The binder, an antibody Fv, covers a mixed surface of helix, strand and loop on a DUF1508 domain-containing protein from Larkinella. Aromatic and aliphatic side chains lie there among charged groups and exposed backbone. All structures and binding effects described here come from prediction rather than measurement.

Target sequence: MHFLIENVPQFDNQFQFRLMNNAKESILVSRLFTSKEICHMAISATRRAGVEVDNYPIWDLPGNIRFNLFVARDCLLIGAIRYKTIEERDQAIQTVANGIAQATTRDQTFDLPLAA

Starting binder: VH: EVQLVESGGGLVQPGGSLRLSCAASGFTFSDYWMNWVRQAPGKGLEWVGEIKIKQFHGTTHYAESVKGRFTISRDDSKNSLYLQMNSLKTEDTAVYYCARDGIEFEEDEPYRLPDAPWGQGTTVTVSS VL: DIVMTQTPLSLSVTPGQPASISCKSSQSLEDDLGPIELNWVLQKPGQSPQRLIYEASNRSSGVPDRFSGSGSGTDFTLKISRVEAEDVGVYYCMQTVGPRTFGQGTKLEIK

Folding the sequences together gives this model.
């Protein structure tokens, strides 16, 4: 899995990062930032926070089985995947927590078309 | 008109037990992490512990000085926070405050509030 | 635990004069996202504590603008531009990066 920094298509000078799995699916999505430098700082904080499973708030309702990642008091990463079972969601948390500190960062702000 | 009201303090012998309550009103109690803080006579403030919201599994954390003896719980249906104190020691003598965390978790978004209210405190005396 | 060290521990000020309180932490209170997890709390005589400043420099509701907070990393300062009689009490810095810890307190008195 890796972090990906992208431009936000609706706004000039707005950036976002995602945690991606090897199937190119978004696991976690950040808020908008006004610079790539802030994205890199937030990714560093995310690697530190994400190793602790207690930082992953959960929802267990059918059709909305998911998790987020609480990085800081005002930085919450939103879970982009809805899981079929609680067991699958809990396995996904553990997989992310085990690998997030070693996840690499890719800056795609100029290399990927936003509509593609 | 946010209010936090502690109760249940009193005089207890060493080795005894006591349960403190904190009644919350004027806000959505289930959206906030909650804390207990104490102040020994003539001393500064000491954090006792916290309890998180249901989305964070209701996880609790404690200061080393109370770990294993104190238990924090909450009942969101009653807007109430509790502190169960067992194996009390004379150094547990203090005024105990409940305090609301300064971050609200509404829907998927935390945001920081300008207020982080404290209760009036309840006094616990552990007399040897 | 993060150790919070305040100086001075006691401060006697003539009304209308400025006051300054320093707080040093044993490790950085900044995360990479910018918000600084440093708070200032005042306990007036006979009252429960109240938060004055959060995120190092933001005033809580109802706090007069004569109170200001500043600092970064491990070094933080609370300033009162003109001390008034109602400002008497004990001032604590508090960090929220990990398990909350407080400084020793600074007692402010009027000369």
């Amino acid at each position: 899995m890796h972090f990906l920094i992208e431009n936000v298509p609706q706004f000039d000078n707005q950036f976002q990062f995602r945690l991606m799995n090897n199937a190119k699916e978004s696991i976690l999505v950040s808020r908008l930032f006004t610079s790539k430098e802030i994205c890199h700082m937030a990714i560093s904080a995310t690697r530190r926070a994400g190793v602790e499973v207690d930082n992953y708030p959960i929802w267990d309702l059918p059709g909305n089985i998911r998790f987020n990642l609480f990085v800081a008091r005002d930085c919450l990463l939103i879970g982009a995947i809805r899981y079929k079972t609680i067991e699958e969601r809990d396995q996904a948390i553990q997989t992310v927590a085990n690998g997030i500190a070693q996840a690499t960062t890719r800056d795609q702000t100029f290399d990927l078309p936003l509509a593609a | 008109e946010v209010q936090l009201v502690e109760s249940g303090g009193g005089l207890v012998q060493p080795g005894g037990s006591l349960r403190l309550s904190c009644a919350a009103s004027g806000f959505t109690f289930s959206d906030y992490w909650m804390n207990w803080v104490r102040q020994a006579p003539g001393k500064g403030l000491e954090w006792v512990g916290e309890i998180k919201i249901k989305q964070f599994h209701g996880t609790t954390h404690y200061a080393e000085s109370v770990k294993g003896r104190f238990t924090i719980s909450r009942d969101d249906s009653k807007n109430s926070l509790y502190l169960q104190m067992n194996s009390l020691k004379t150094e547990d003598t203090a005024v105990y405050y409940c305090a609301r965390d300064g971050i609200e978790f509404e829907e998927d978004e935390p945001y920081r509030l300008p207020d982080a209210p404290w209760g009036q405190g309840t006094t616990v005396t552990v007399s040897s | 635990d993060i150790v919070m060290t305040q100086t001075p521990l006691s401060l006697s000020v003539t009304p209308g004069q400025p006051a300054s309180i320093s707080c040093k932490s044993s490790q950085s209170l900044e995360d990479d996202l910018g918000p600084i997890e440093l708070n200032w709390v005042l306990q007036k005589p006979g009252q429960s504590p109240q938060r004055l400043i959060y995120e190092a420099s933001n005033r809580s509701s109802g706090v007069p603008d004569r109170f200001s907070g500043s600092g970064s990393g491990t070094d933080f300062t609370l300033k009162i531009s003109r001390v008034e009689a109602e400002d008497v009490g004990v001032y604590y810095c508090m960090q929220t990066v990990g398990p909350r810890t407080f400084g020793q307190g600074t007692k402010l008195e009027i000369k």

Numbering runs sequentially along each chain, and binder residues are labelled heavy-chain or light-chain. At the start, CDR-H2 lies against target P57, I58 and W59, CDR-H3 covers target F70 and R73, and CDR-L1 reaches the helix bearing target R48. Each mutant is compared with the parent sequence, meaning the best design so far.

## Heavy-chain H57->R

If heavy-chain H57->R is made, the binder is predicted to bind the target far better. Histidine at this CDR-H2 position rests against target I58. Arginine keeps that contact and adds a hydrogen bond to the backbone of target Y56, so its longer reach and hydrogen-bond donors probably explain the gain. This mutant becomes the parent sequence.

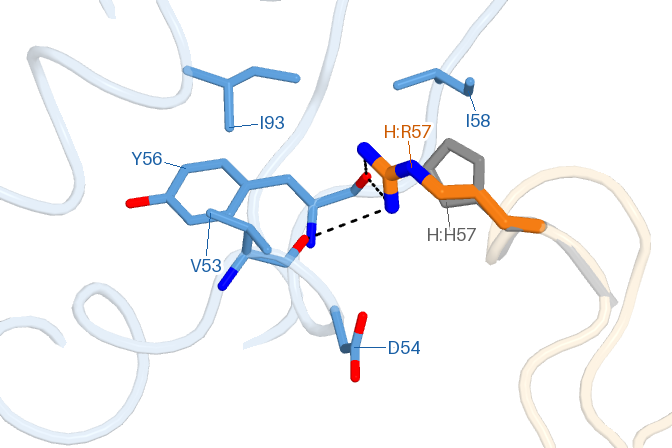
Heavy-chain H57->R near target V53, Y56 and I58, with the old side chain gray, the new one orange and target residues blue. In every panel, a dashed line is a polar contact in that particular model; only those that persist from model to model count as bonds in the text.

## Light-chain T96->W

Predicted binding after light-chain T96->W is on par with that of the parent sequence. The CDR-L3 threonine only grazes target R73, whereas tryptophan lies against it, and heavy-chain T59 gains contact with target D54. The added contact brings no evident benefit, and threonine stays.

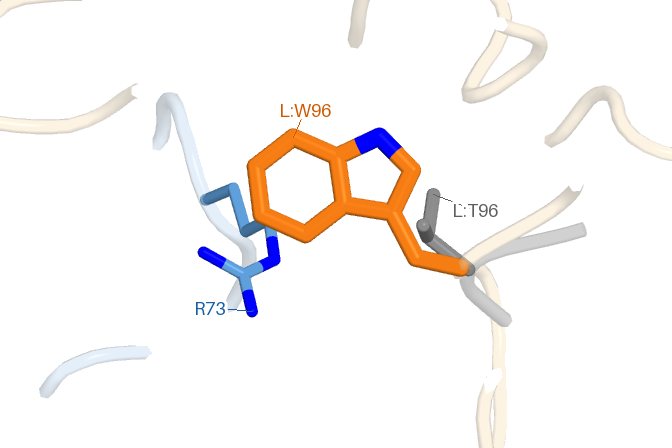
Light-chain T96->W beside target R73.

## Heavy-chain E109->I

Were the binder to take on heavy-chain E109->I, the expected result would be essentially no change in binding. Both side chains merely brush target L76 from CDR-H3, so isoleucine apparently finds little surface to bury. The swap is not kept.

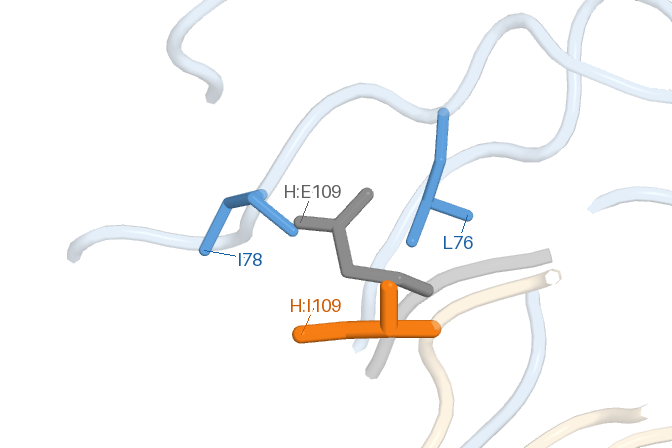
Heavy-chain E109->I near target L76 and I78.

## Heavy-chain E107->P + P110->V

If heavy-chain E107->P + P110->V is made in CDR-H3, the binder is expected to bind far better. Glutamate hardly reaches target W59, but the new proline sits against its ring and makes a backbone hydrogen bond to target N68. Valine retains the old proline's contacts with target F70 and L76 and adds D74.

Elsewhere, heavy-chain F56 meets target N55, heavy-chain D108 hydrogen-bonds to target N68, and light-chain D32 does so to target S44. Because proline restricts the backbone, relocating it may seat the loop better, although neither swap can be credited alone. Both enter the parent sequence.

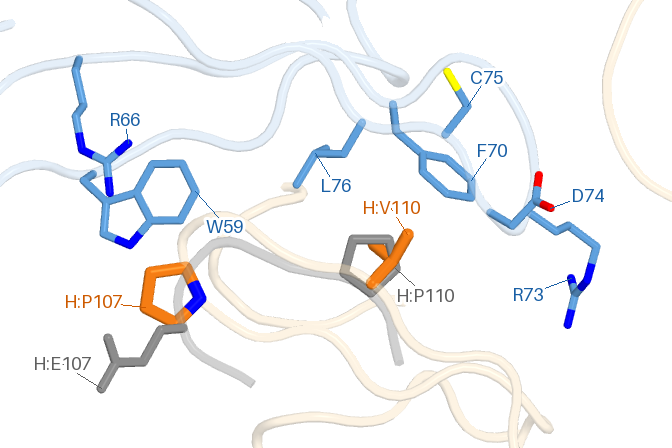
Heavy-chain E107->P + P110->V with target W59, F70, D74 and L76.

## Heavy-chain Q55->L

Computed binding after heavy-chain Q55->L is worse than that of the parent sequence. Leucine preserves this CDR-H2 residue's backbone-to-backbone hydrogen bond with target I58 and its contact with W59, but loses P57. The unbranched glutamine may follow this target loop more closely, and it is retained.

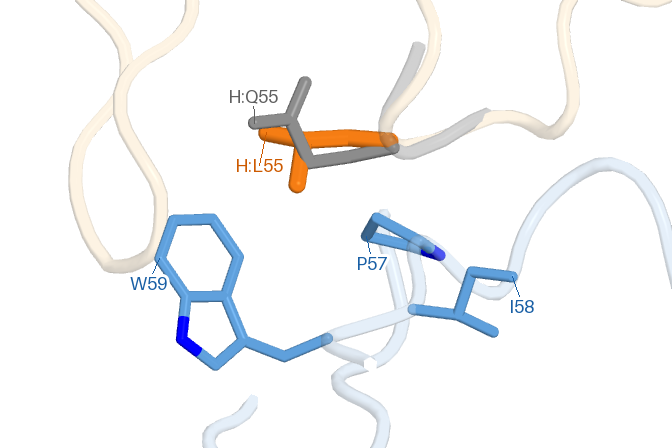
Heavy-chain Q55->L beside target P57, I58 and W59.

## Light-chain P35->T

Were the binder to take on light-chain P35->T, the predicted result would be an improvement in binding. Either residue only skims target D74 from CDR-L1, so direct contact does not explain it.

The surroundings do shift. Heavy-chain R112 gains a hydrogen bond to the backbone of target R73, and heavy-chain V110 trades target D74 for C75. Light-chain D31 meets target A72 but loses a salt bridge to R48, while light-chain D32 loses its bond to target S44. Removing proline may let the loops settle differently. The swap is carried forward.

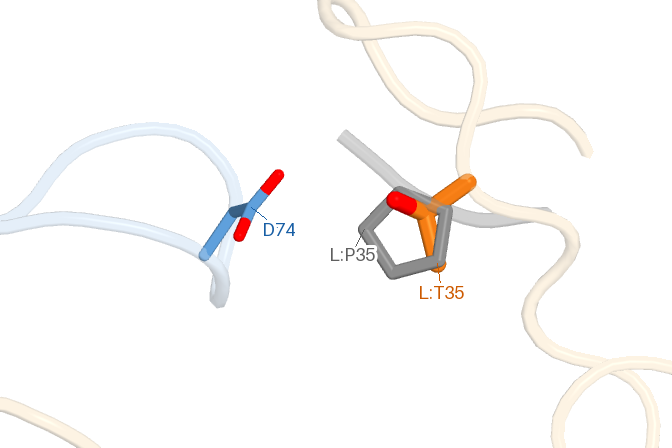
Light-chain P35->T near target D74.

## Heavy-chain V110->D

If heavy-chain V110->D is made, the binder is predicted to bind worse. Valine nestles against target F70, C75 and L76, whereas aspartate holds no lasting contact, probably because burying a charge on this nonpolar patch is costly. Heavy-chain D108 and R112 also lose hydrogen bonds to the target. Valine stays.

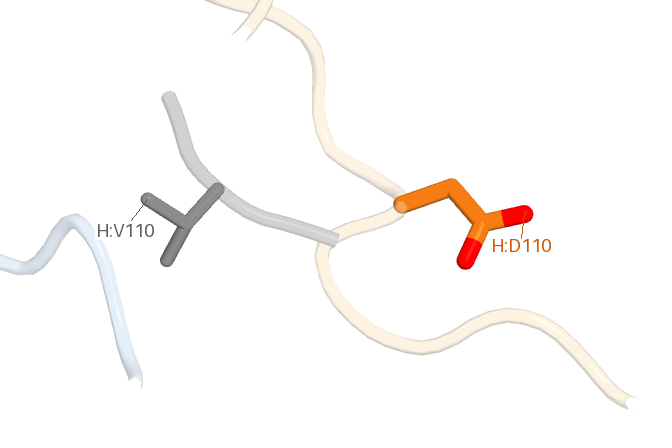
Heavy-chain V110->D, with the old binder laid onto the new pose and no target residue close enough to draw.

## Light-chain R100->T

Modelled binding after light-chain R100->T is on par with that of the parent sequence. The CDR-L3 arginine places a positive charge near target R73, and threonine removes it without forming a stable contact. Any relief may be small, or offset by heavy-chain R57 losing a hydrogen bond that it makes to the backbone of target V53 in the parent sequence. The swap is set aside.

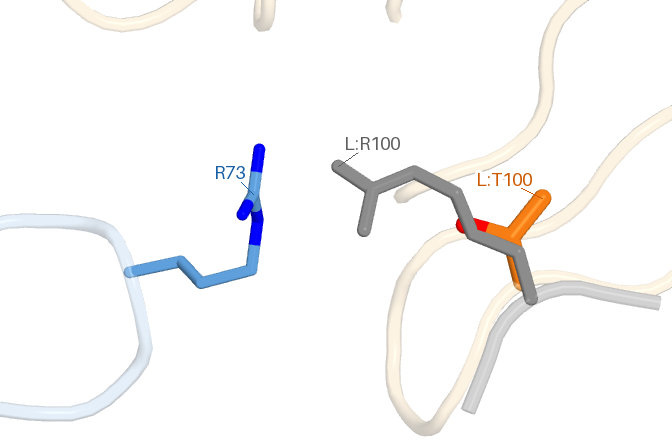
Light-chain R100->T near target R73.

## Light-chain D32->E

Were the binder to take on light-chain D32->E, predicted binding would be about the same. Both acids touch target A45 and form a salt bridge with R48, although glutamate no longer lies against that arginine. This CDR-L1 charge pair seems to tolerate either length, and aspartate remains.

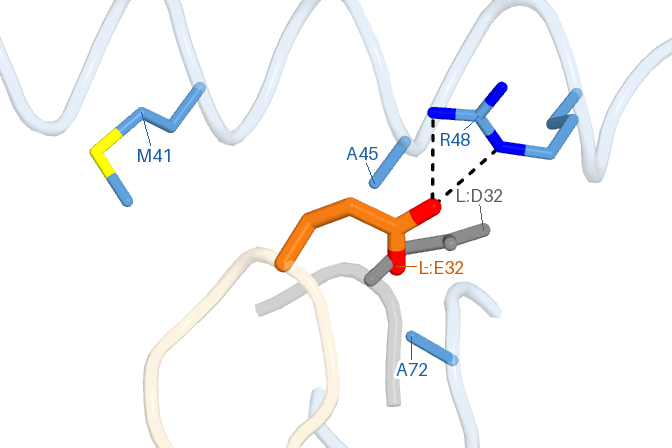
Light-chain D32->E with target M41, A45, R48 and A72.

## Heavy-chain I103->Y + R112->P

If heavy-chain I103->Y + R112->P is made in CDR-H3, the binder is expected to bind far worse. Tyrosine leans on target R73 as isoleucine does. Proline removes a like charge near target R73, but also forfeits the hydrogen bond to its backbone. Heavy-chain W33, Q55 and F56 lose contact with target F70, P57 and N55, respectively, suggesting a wider disturbance. The effects of the two swaps cannot be separated, and neither is kept.

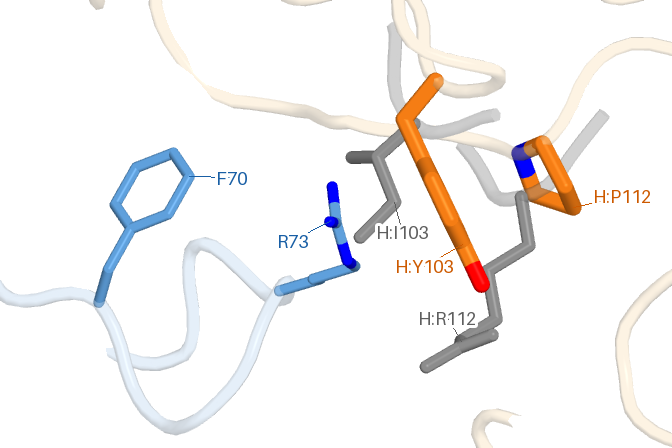
Heavy-chain I103->Y + R112->P beside target F70 and R73.

## Heavy-chain K52->Y + P107->Y

Predicted binding after heavy-chain K52->Y + P107->Y is worse than that of the parent sequence. In CDR-H2, tyrosine gives up lysine's glancing contact with target D54. In CDR-H3, tyrosine scarcely reaches target W59 and lacks proline's backbone hydrogen bond to N68. Heavy-chain V110 also parts from target F70. A changed CDR-H3 shape is plausible, but either swap could contribute. The parent sequence stands.

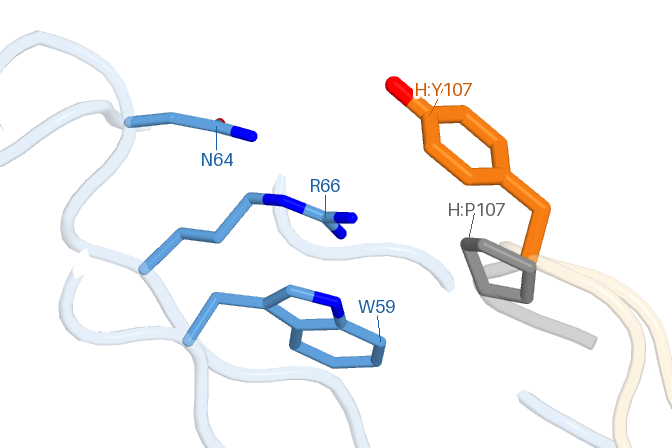
Heavy-chain P107->Y near target W59, N64 and R66.

## Heavy-chain E109->D

Were the binder to take on heavy-chain E109->D, the computed result would be no appreciable change in binding. Aspartate, like glutamate and isoleucine, makes only marginal contact with target L76, suggesting that this side chain contributes little. Glutamate stays.

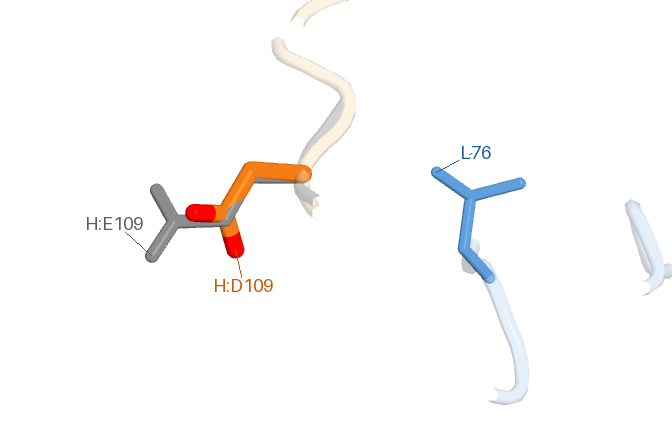
Heavy-chain E109->D near target L76.

## Heavy-chain R57->V

If heavy-chain R57->V is made, the binder is predicted to bind far worse. Valine still touches target I58, but its side chain cannot hydrogen-bond to the backbone of V53 and Y56. Heavy-chain V110 and R112 lose contacts too. Since histidine, valine and arginine all meet target I58, the hydrogen bonds are the likely source of arginine's advantage. Arginine is retained.

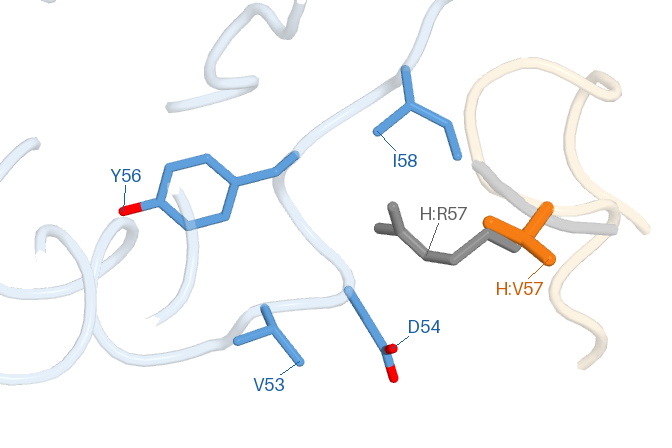
Heavy-chain R57->V with target V53, D54, Y56 and I58.

## Heavy-chain V110->I

Modelled binding after heavy-chain V110->I is on par with that of the parent sequence. Isoleucine keeps target C75 and L76, and exchanges F70 for R73 and D74, while some CDR-L1 contacts rearrange. The site appears to accept a slightly larger aliphatic group without rewarding it, so valine remains.

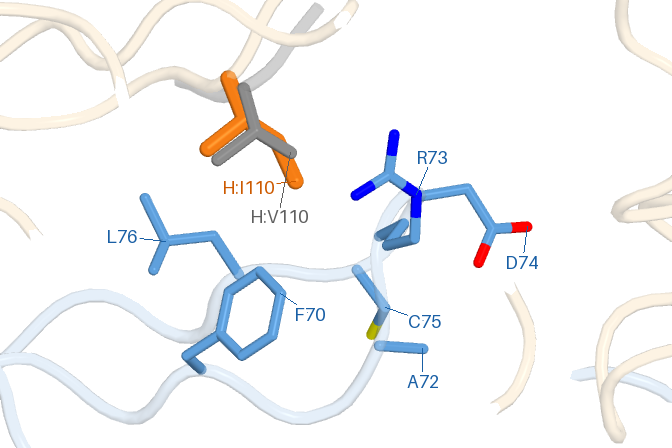
Heavy-chain V110->I among target F70, R73, D74, C75 and L76.

## The resulting binder

The best design overall combines heavy-chain H57->R + E107->P + P110->V with light-chain P35->T. It is predicted to bind far better than the starting binder, and its interface is modelled with confidence.

Final binder: VH: EVQLVESGGGLVQPGGSLRLSCAASGFTFSDYWMNWVRQAPGKGLEWVGEIKIKQFRGTTHYAESVKGRFTISRDDSKNSLYLQMNSLKTEDTAVYYCARDGIEFEPDEVYRLPDAPWGQGTTVTVSS VL: DIVMTQTPLSLSVTPGQPASISCKSSQSLEDDLGTIELNWVLQKPGQSPQRLIYEASNRSSGVPDRFSGSGSGTDFTLKISRVEAEDVGVYYCMQTVGPRTFGQGTKLEIK

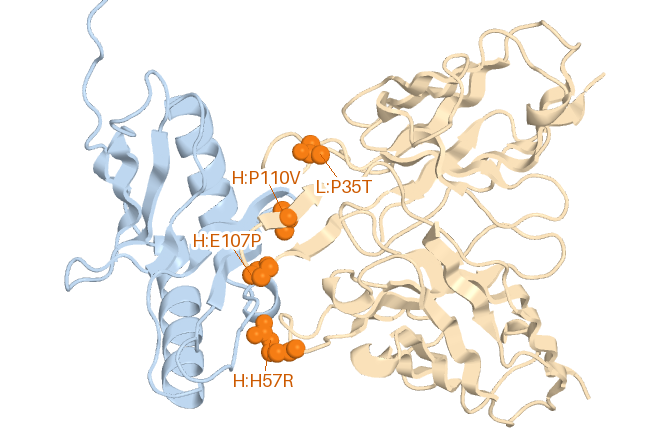
The whole final complex, with the target pale blue, the binder pale orange and side chains that differ from the start as orange spheres.

In CDR-H2, the predictions favor arginine at heavy-chain position 57, donating hydrogen bonds to the backbone of target V53 and Y56, and glutamine over leucine at heavy-chain position 55. In CDR-H3, they favor heavy-chain P107 against target W59, together with valine or isoleucine at heavy-chain position 110 on the patch around target C75 and L76. Threonine is preferred to proline at light-chain position 35, apparently for indirect reasons.

The modelled interface also sets the aromatic heavy-chain W33, F56 and F105 around target F70. Acids meet the target's arginines: heavy-chain D101 and light-chain E37 pair with R73, heavy-chain D108 with R66, and light-chain D32 with R48. No mutant removes these rings or charges, so their importance is inferred from structure alone.

The swaps tried at heavy-chain position 109 and light-chain positions 32, 96 and 100 make little predicted difference. The changes the predictions warn against are a short nonpolar residue at heavy-chain position 57, leucine at 55, an acid at 110, and the heavy-chain pairs I103->Y + R112->P and K52->Y + P107->Y.